# A helical minibinder against Calpastatin

The surface of Calpastatin that this binder covers is formed by helices and their adjoining loops, where nonpolar and aromatic side chains lie among arginines, serines and threonines. The binder, 65 residues long, meets it mainly through its third and fourth helices.

Target sequence: MPPTDPFSLERFVMAQTPLLDTALAELRQGRKQSHWMWFVFPQARGLGSSSTARFYGLRSLDEARAYLAHPLLKARLEQATQTVLALGAIDLHALFGSPDDKKFLSSMSLFALASPTTDTPFHQALERWNKGRPDEATLRFLGQPPPTA

Starting binder sequence: ENVFSLFFSKEMMDLFISLSENYSGEKDEELNKLLMRMMKTFAENSDHPKSKEAIYAVHDLLDKY

Modelled complex:
Amino acid sequence: MPPTDPFSLERFVMAQTPLLDTALAELRQGRKQSHWMWFVFPQARGLGSSSTARFYGLRSLDEARAYLAHPLLKARLEQATQTVLALGAIDLHALFGSPDDKKFLSSMSLFALASPTTDTPFHQALERWNKGRPDEATLRFLGQPPPTA
Amino acid sequence: ENVFSLFFSKEMMDLFISLSENYSGEKDEELNKLLMRMMKTFAENSDHPKSKEAIYAVHDLLDKY
Repeated sequence: MPPTDPFSLERFVMAQTPLLDTALAELRQGRKQSHWMWFVFPQARGLGSSSTARFYGLRSLDEARAYLAHPLLKARLEQATQTVLALGAIDLHALFGSPDDKKFLSSMSLFALASPTTDTPFHQALERWNKGRPDEATLRFLGQPPPTA
Repeated sequence: ENVFSLFFSKEMMDLFISLSENYSGEKDEELNKLLMRMMKTFAENSDHPKSKEAIYAVHDLLDKY
């Protein structure tokens, strides 16, 4: 009766249940082939324009922090991110295609900003593919200052 | 044959299509509630051999609008 999920994070748990194993298998093979980006690598809501992007978009840094506080969602996001990292210094465009390559970096930016430490897989992904910096669109959406040079 | 009919009534599918076609401000709440119900059905039937195909189809239809 009382809300136990004030940010409705259950939408991610439910969407991931039938599809996460498929997503991980595609990542391991180095080529995304099916449609799971929105709920495996969530990004800030304002960055996507489709109805699906709006449904899965995270509205605030507080929502992203709640996502990482959720034991199952944290574990799944870290697993998916580590699976990408295990491919080495590959071309994200070859893995994800356009625009999902940019969505991956937006997701890593959001969760790096939401993390209390800097030794996370999200930071490692930004180091490898975005010069260690969160993307500018995510920073603007969240009202955060640009990263210092 | 129709992957949606394996999981949802015709009435539920007609409602989803109607809400998806009219997606904008005031209707977001109704569509979000329906999507939550659909996602719950997929999670409860995650072992069904057609569940993945059905969830792809829901999101593909949603992205048309």

All structures and binding effects described here come from computation rather than measurement. Each trial makes one or more substitutions in the current lead, the best binder so far, and is judged against it.

## Helices 3 and 4 and the neighbouring loops

Trial 1. Carrying H59L, the binder is predicted to be far weaker than the starting design. Its H59, in helix 4, rests against target W38, T52 and Y56 and hydrogen-bonds to that tyrosine. Leucine cannot make this bond, which may matter in this design, but the variant cannot be placed reliably on the target.

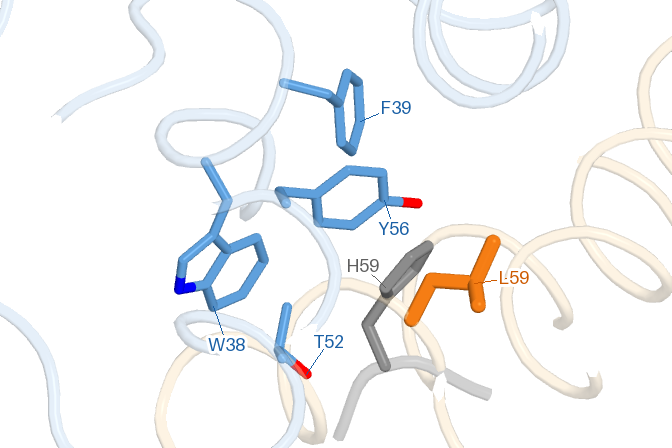
H59L overlaid on the earlier pose near target W38, F39, T52 and Y56, with the old side chain gray, the new one orange and target residues blue. Throughout, dashed lines are the polar contacts of just the one model drawn; the text counts only contacts that most of the models share.

Trial 2. Predicted affinity for M36D with L62D is severely compromised. Binder M36 lies against target E10, R11 and M14, and binder L62 against target S51 and T52. No dependable binding geometry emerges for the variant. Burying charges is probably costly, though the two effects cannot be separated.

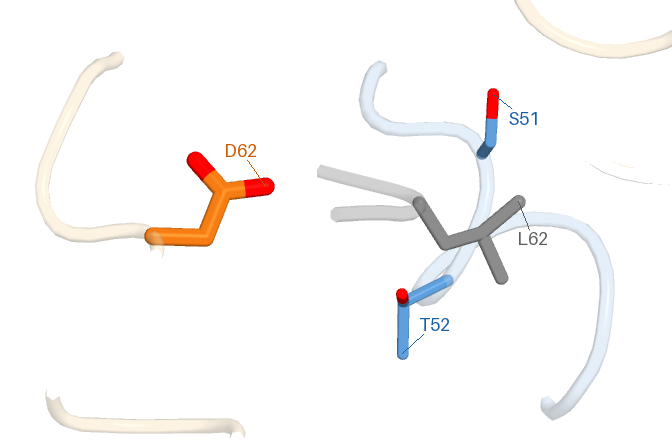
L62D overlaid on the earlier pose beside target S51 and T52.

Trial 3. If Y23F is engineered into this binder, the target is expected to find it an essentially unchanged partner. The loop tyrosine touches target S51 and R54 and hydrogen-bonds to the arginine. Phenylalanine retains only the packing against R54, suggesting that the hydroxyl adds little. The current lead keeps Y23.

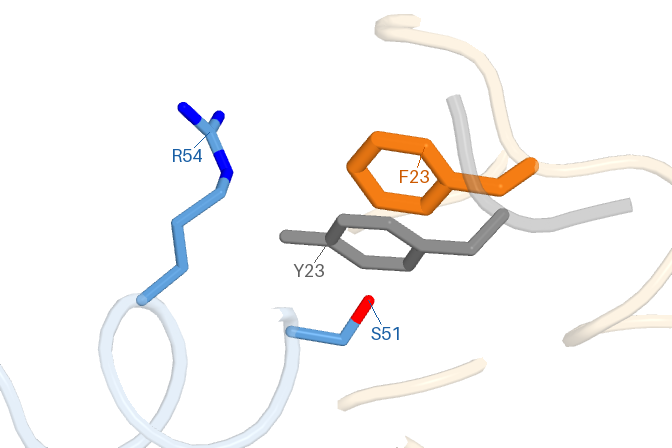
Y23F beside target S51 and R54.

Trial 4. Against the current lead, the S46I variant loses on predicted affinity. Binder S46 sits in a loop against target T17 and P18. A branched, nonpolar side chain may suit this loop poorly, although the variant's placement is too uncertain to tell.

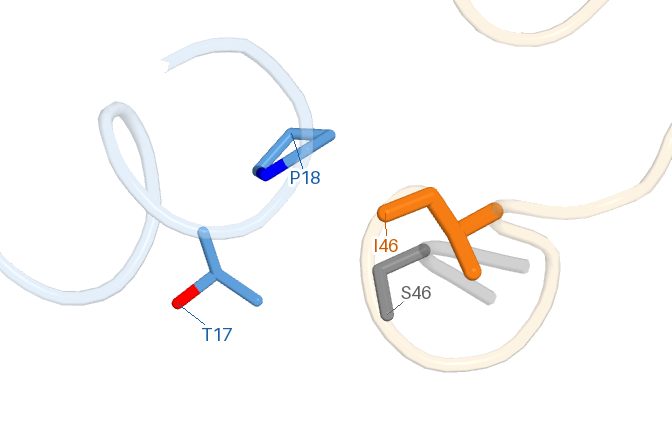
S46I near target T17 and P18.

Trial 5. The variant combining L35T and H59L is predicted to have sharply lower affinity. Binder L35 normally meets target F55, while binder H59 engages target W38, T52 and Y56. The new contacts are unresolved. Since H59L alone is already very damaging, the cost of the smaller, more polar threonine is unknown.

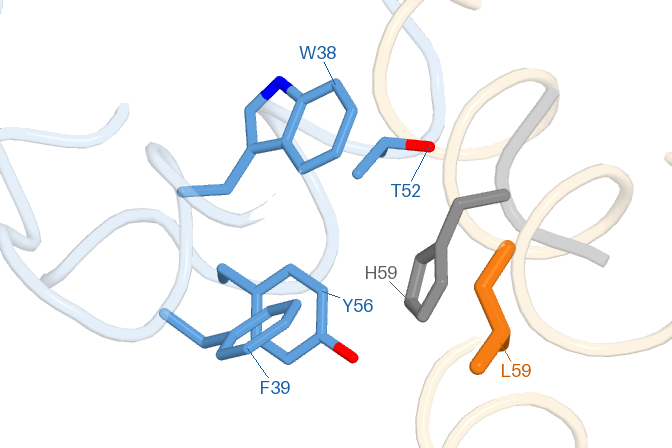
H59L superimposed on the earlier pose among target W38, F39, T52 and Y56.

Trial 6. Following D63A, the modelled complex shows impaired binding. Binder D63, near the end of helix 4, hydrogen-bonds to both the backbone and side chain of target T52. A methyl group can do neither, a plausible explanation, although the variant has no trustworthy pose. The starting design remains the current lead.

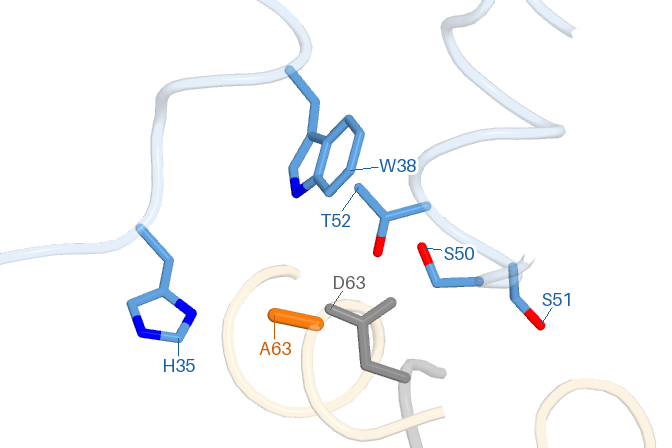
D63A with target H35, W38, S50, S51 and T52.

## Helix 3 and the target's arginines

Trial 7. Carrying D28E, the binder is predicted to be stronger than the current lead. In helix 3, D28 forms a salt bridge with target R54; E28 pairs with target R45 instead, and binder Y23 loses its hydrogen bond to R54. The extra methylene presumably brings a better-placed charge pair within reach. D28E is carried forward.

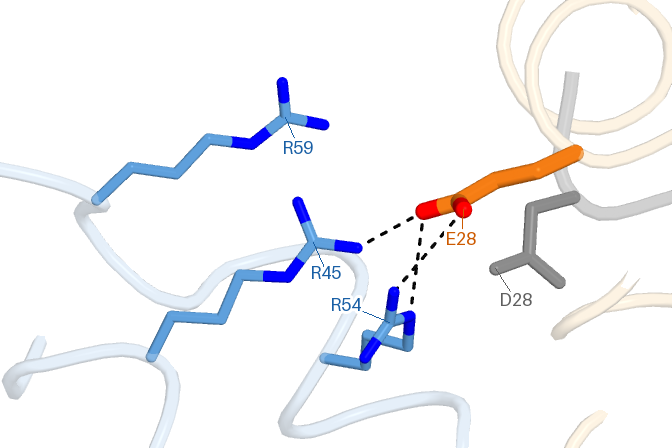
D28E with target R45, R54 and R59.

## The nonpolar surface and its margins

Trial 8. Computed affinity for M39F is compromised. Binder M39, in helix 3, lies against target M14, whereas phenylalanine meets target F55 instead. A rigid ring may follow this surface less well than a flexible chain, and methionine stays.

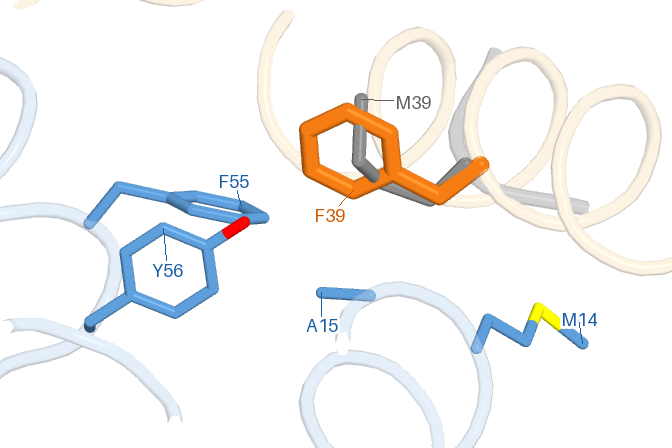
M39F among target M14, A15, F55 and Y56.

Trial 9. If I55M is built into the binder, the target is expected to find it a tighter partner. Binder I55, in helix 4, touches target P18 and L19. Methionine keeps both and also reaches target A15 and F39, so its longer, unbranched chain appears to fill this nonpolar site more completely. I55M joins the current lead.

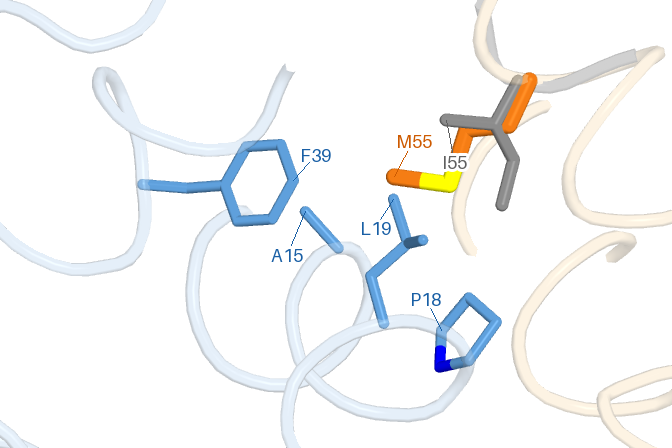
I55M among target A15, P18, L19 and F39.

Trial 10. Against the current lead, the variant with S46K and L62M wins on predicted affinity. Binder K46 touches target P18, where serine also touched T17. Binder M62 keeps leucine's contacts with target S51 and T52, reaches F55 and adds a hydrogen bond between its backbone and that of S51.

Elsewhere, binder M39 gains target F55, binder D60 hydrogen-bonds to target H35, and binder Y23 leaves target S51. Binder H59 gains target F39 but loses W38 and a backbone hydrogen bond to T52. Fuller packing around target F55 may explain the gain, but neither substitution is tested alone. Both are retained.

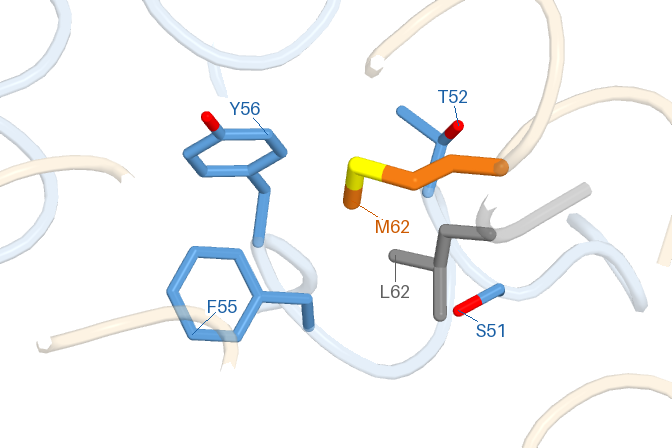
L62M beside target S51, T52, F55 and Y56.

Trial 11. Variant S20L is predicted to be affinity-enhancing. Binder S20, in helix 2, has no persistent target contact, and leucine only grazes target S51, while the bond from binder D60 to target H35 disappears. These contacts do not explain the improvement. S20L is carried forward.

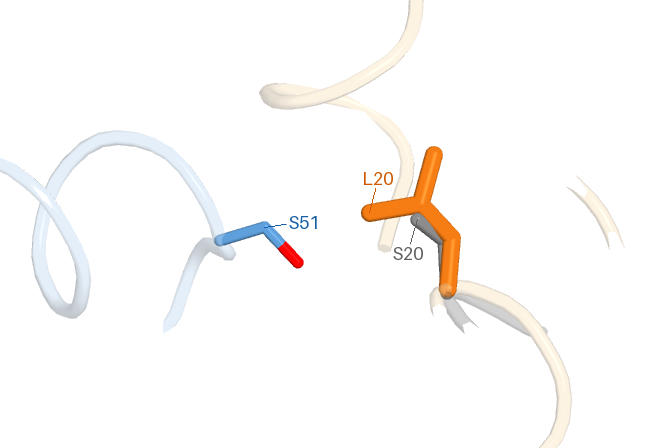
S20L near target S51.

Trial 12. Following M36D, the complex shows impaired binding in the prediction. Binder M36 now spans target E10, R11, M14 and F55, but aspartate merely brushes R11 and F55. Binder M39 also loses target M14, although binder Y23 regains target S51. A short, charged group probably cannot replace methionine's broad nonpolar contact, and M36 stays.

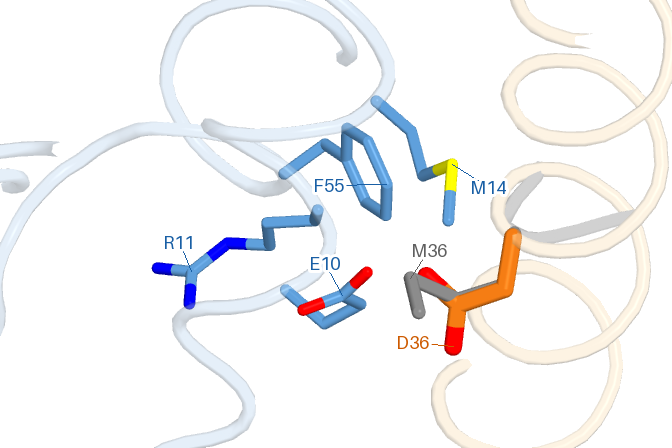
M36D with target E10, R11, M14 and F55.

## Helix 4 and the target loop at S34 and H35

Trial 13. Carrying L35I and H59L, the binder is predicted to be little different from the current lead. Binder I35 still meets target F55. Binder L59 keeps histidine's packing against target H35 and F39, but loses the backbone hydrogen bond to H35 and all contact with target Y56. Binder D60 regains its bond to target H35, while binder M39 loses target M14 and A15, and binder M55 loses target F39.

The contrast with trials 1 and 5 suggests that the need for histidine depends on the surrounding sequence, though the contacts do not establish why. Neither substitution is kept.

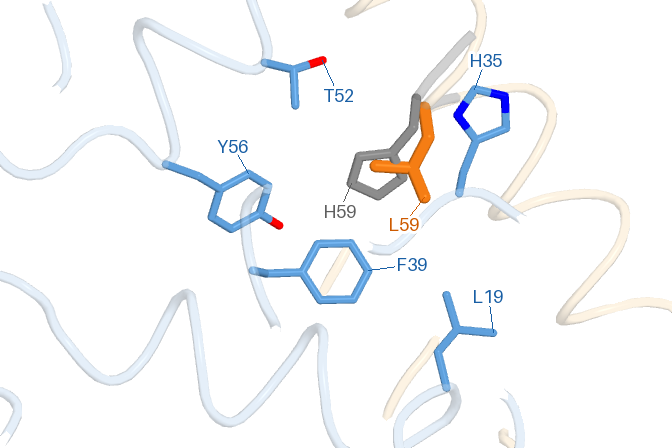
H59L among target L19, H35, F39, T52 and Y56.

Trial 14. Predicted affinity for Y56L is compromised. The binder's Y56 lies against target L19 and S34 and hydrogen-bonds to the serine. Leucine touches both, and target H35 as well, but lacks the bond; binder H59 also loses its packing against H35. The ring and its hydroxyl probably suit this partly polar site better, and tyrosine is retained.

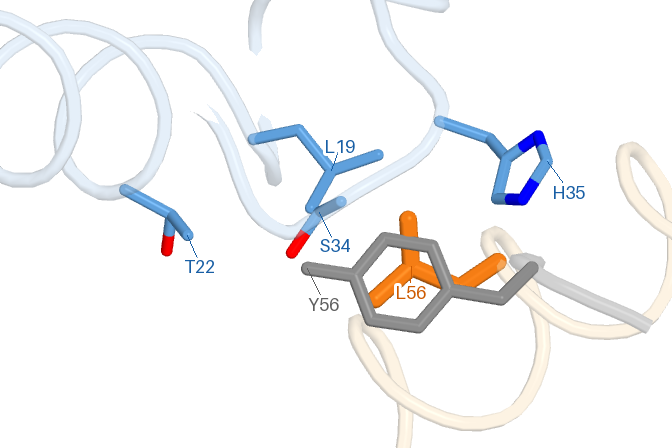
Binder substitution Y56L beside target L19, T22, S34 and H35.

## The surface around target R54 and F55

Trial 15. If M39Y is introduced, the target is expected to find the binder a far looser partner. Tyrosine preserves methionine's contacts with target M14, A15 and F55 and adds a hydrogen bond to target Y56. However, binder M36 loses target F55 and binder A43 loses target M14 and T17, while binder Y23 gains target S51. As with M39F, a ring seems to fit poorly, here perhaps displacing helix 3.

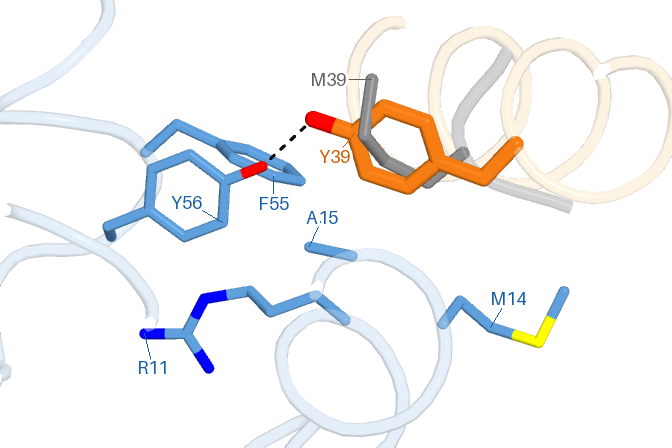
M39Y among target R11, M14, A15, F55 and Y56.

Trial 16. Against the current lead, the variant with Y23W and L31Q loses heavily on predicted affinity. Tryptophan keeps tyrosine's contact with target R54, while glutamine gives up leucine's glancing contact with target S51. Farther away, binder K46, M55 and H59 lose packing against target P18, F39 and H35, respectively. The binder may have shifted, but neither substitution can be singled out.

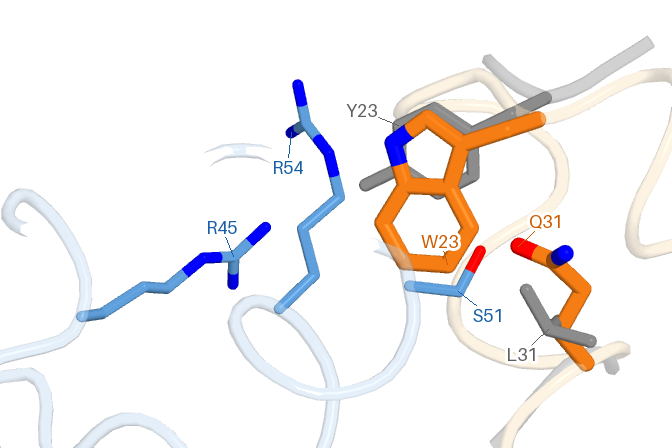
Y23W and L31Q near target R45, S51 and R54.

Trial 17. Variant N32M is computed to be strongly affinity-lowering. Binder N32, in helix 3, rests against target F55. Methionine may be too long for the space, but without a credible pose for the variant the cause remains uncertain. The current lead stands.

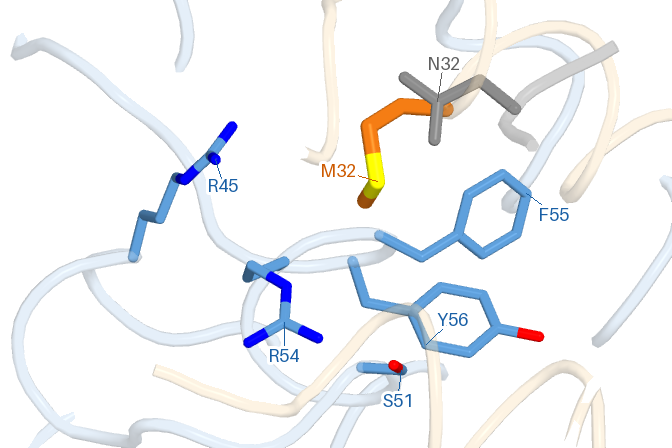
N32M overlaid on the earlier pose near target R45, S51, R54, F55 and Y56.

## The complete interface

The best design overall is that of trial 11, which carries S20L, D28E, S46K, I55M and L62M and is predicted to bind far better than the start.

Final binder sequence: ENVFSLFFSKEMMDLFISLLENYSGEKEEELNKLLMRMMKTFAENKDHPKSKEAMYAVHDLMDKY

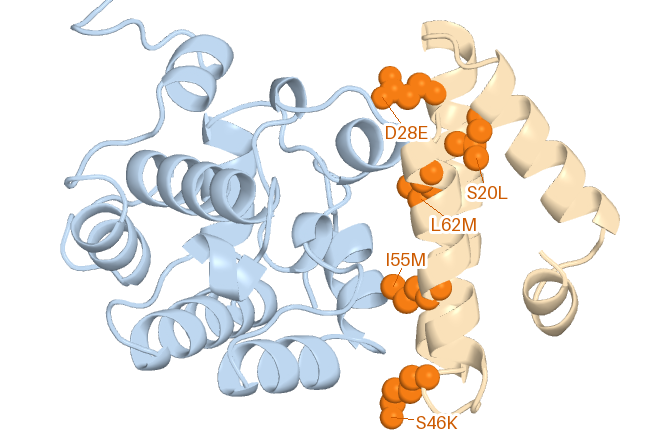
The final complex, with the target pale blue, the binder pale orange and side chains that differ from the start as orange spheres.

The predictions favor flexible nonpolar side chains across the target's hydrophobic surface. Binder M36 and M39 cover target M14 and F55, and binder M55 fits among target A15, P18, L19 and F39. Binder M62 also reaches target F55, though its benefit is seen only together with K46. Leucine is favored at binder position 20 despite minimal contact.

Around this packing, they favor well-placed polar groups: binder E28 for target R45, binder Y56 for target S34, binder D63 for target T52, and the compact binder N32 beside target F55. Histidine, bonded to target Y56, is the safer choice at binder position 59, although leucine is tolerated in one setting.

On the binder, the predictions argue against aromatic rings at 39, aspartate at 36, methionine at 32, isoleucine at 46, the pairing of W23 with Q31, and removal of the hydrogen-bonding side chains at 56 and 63.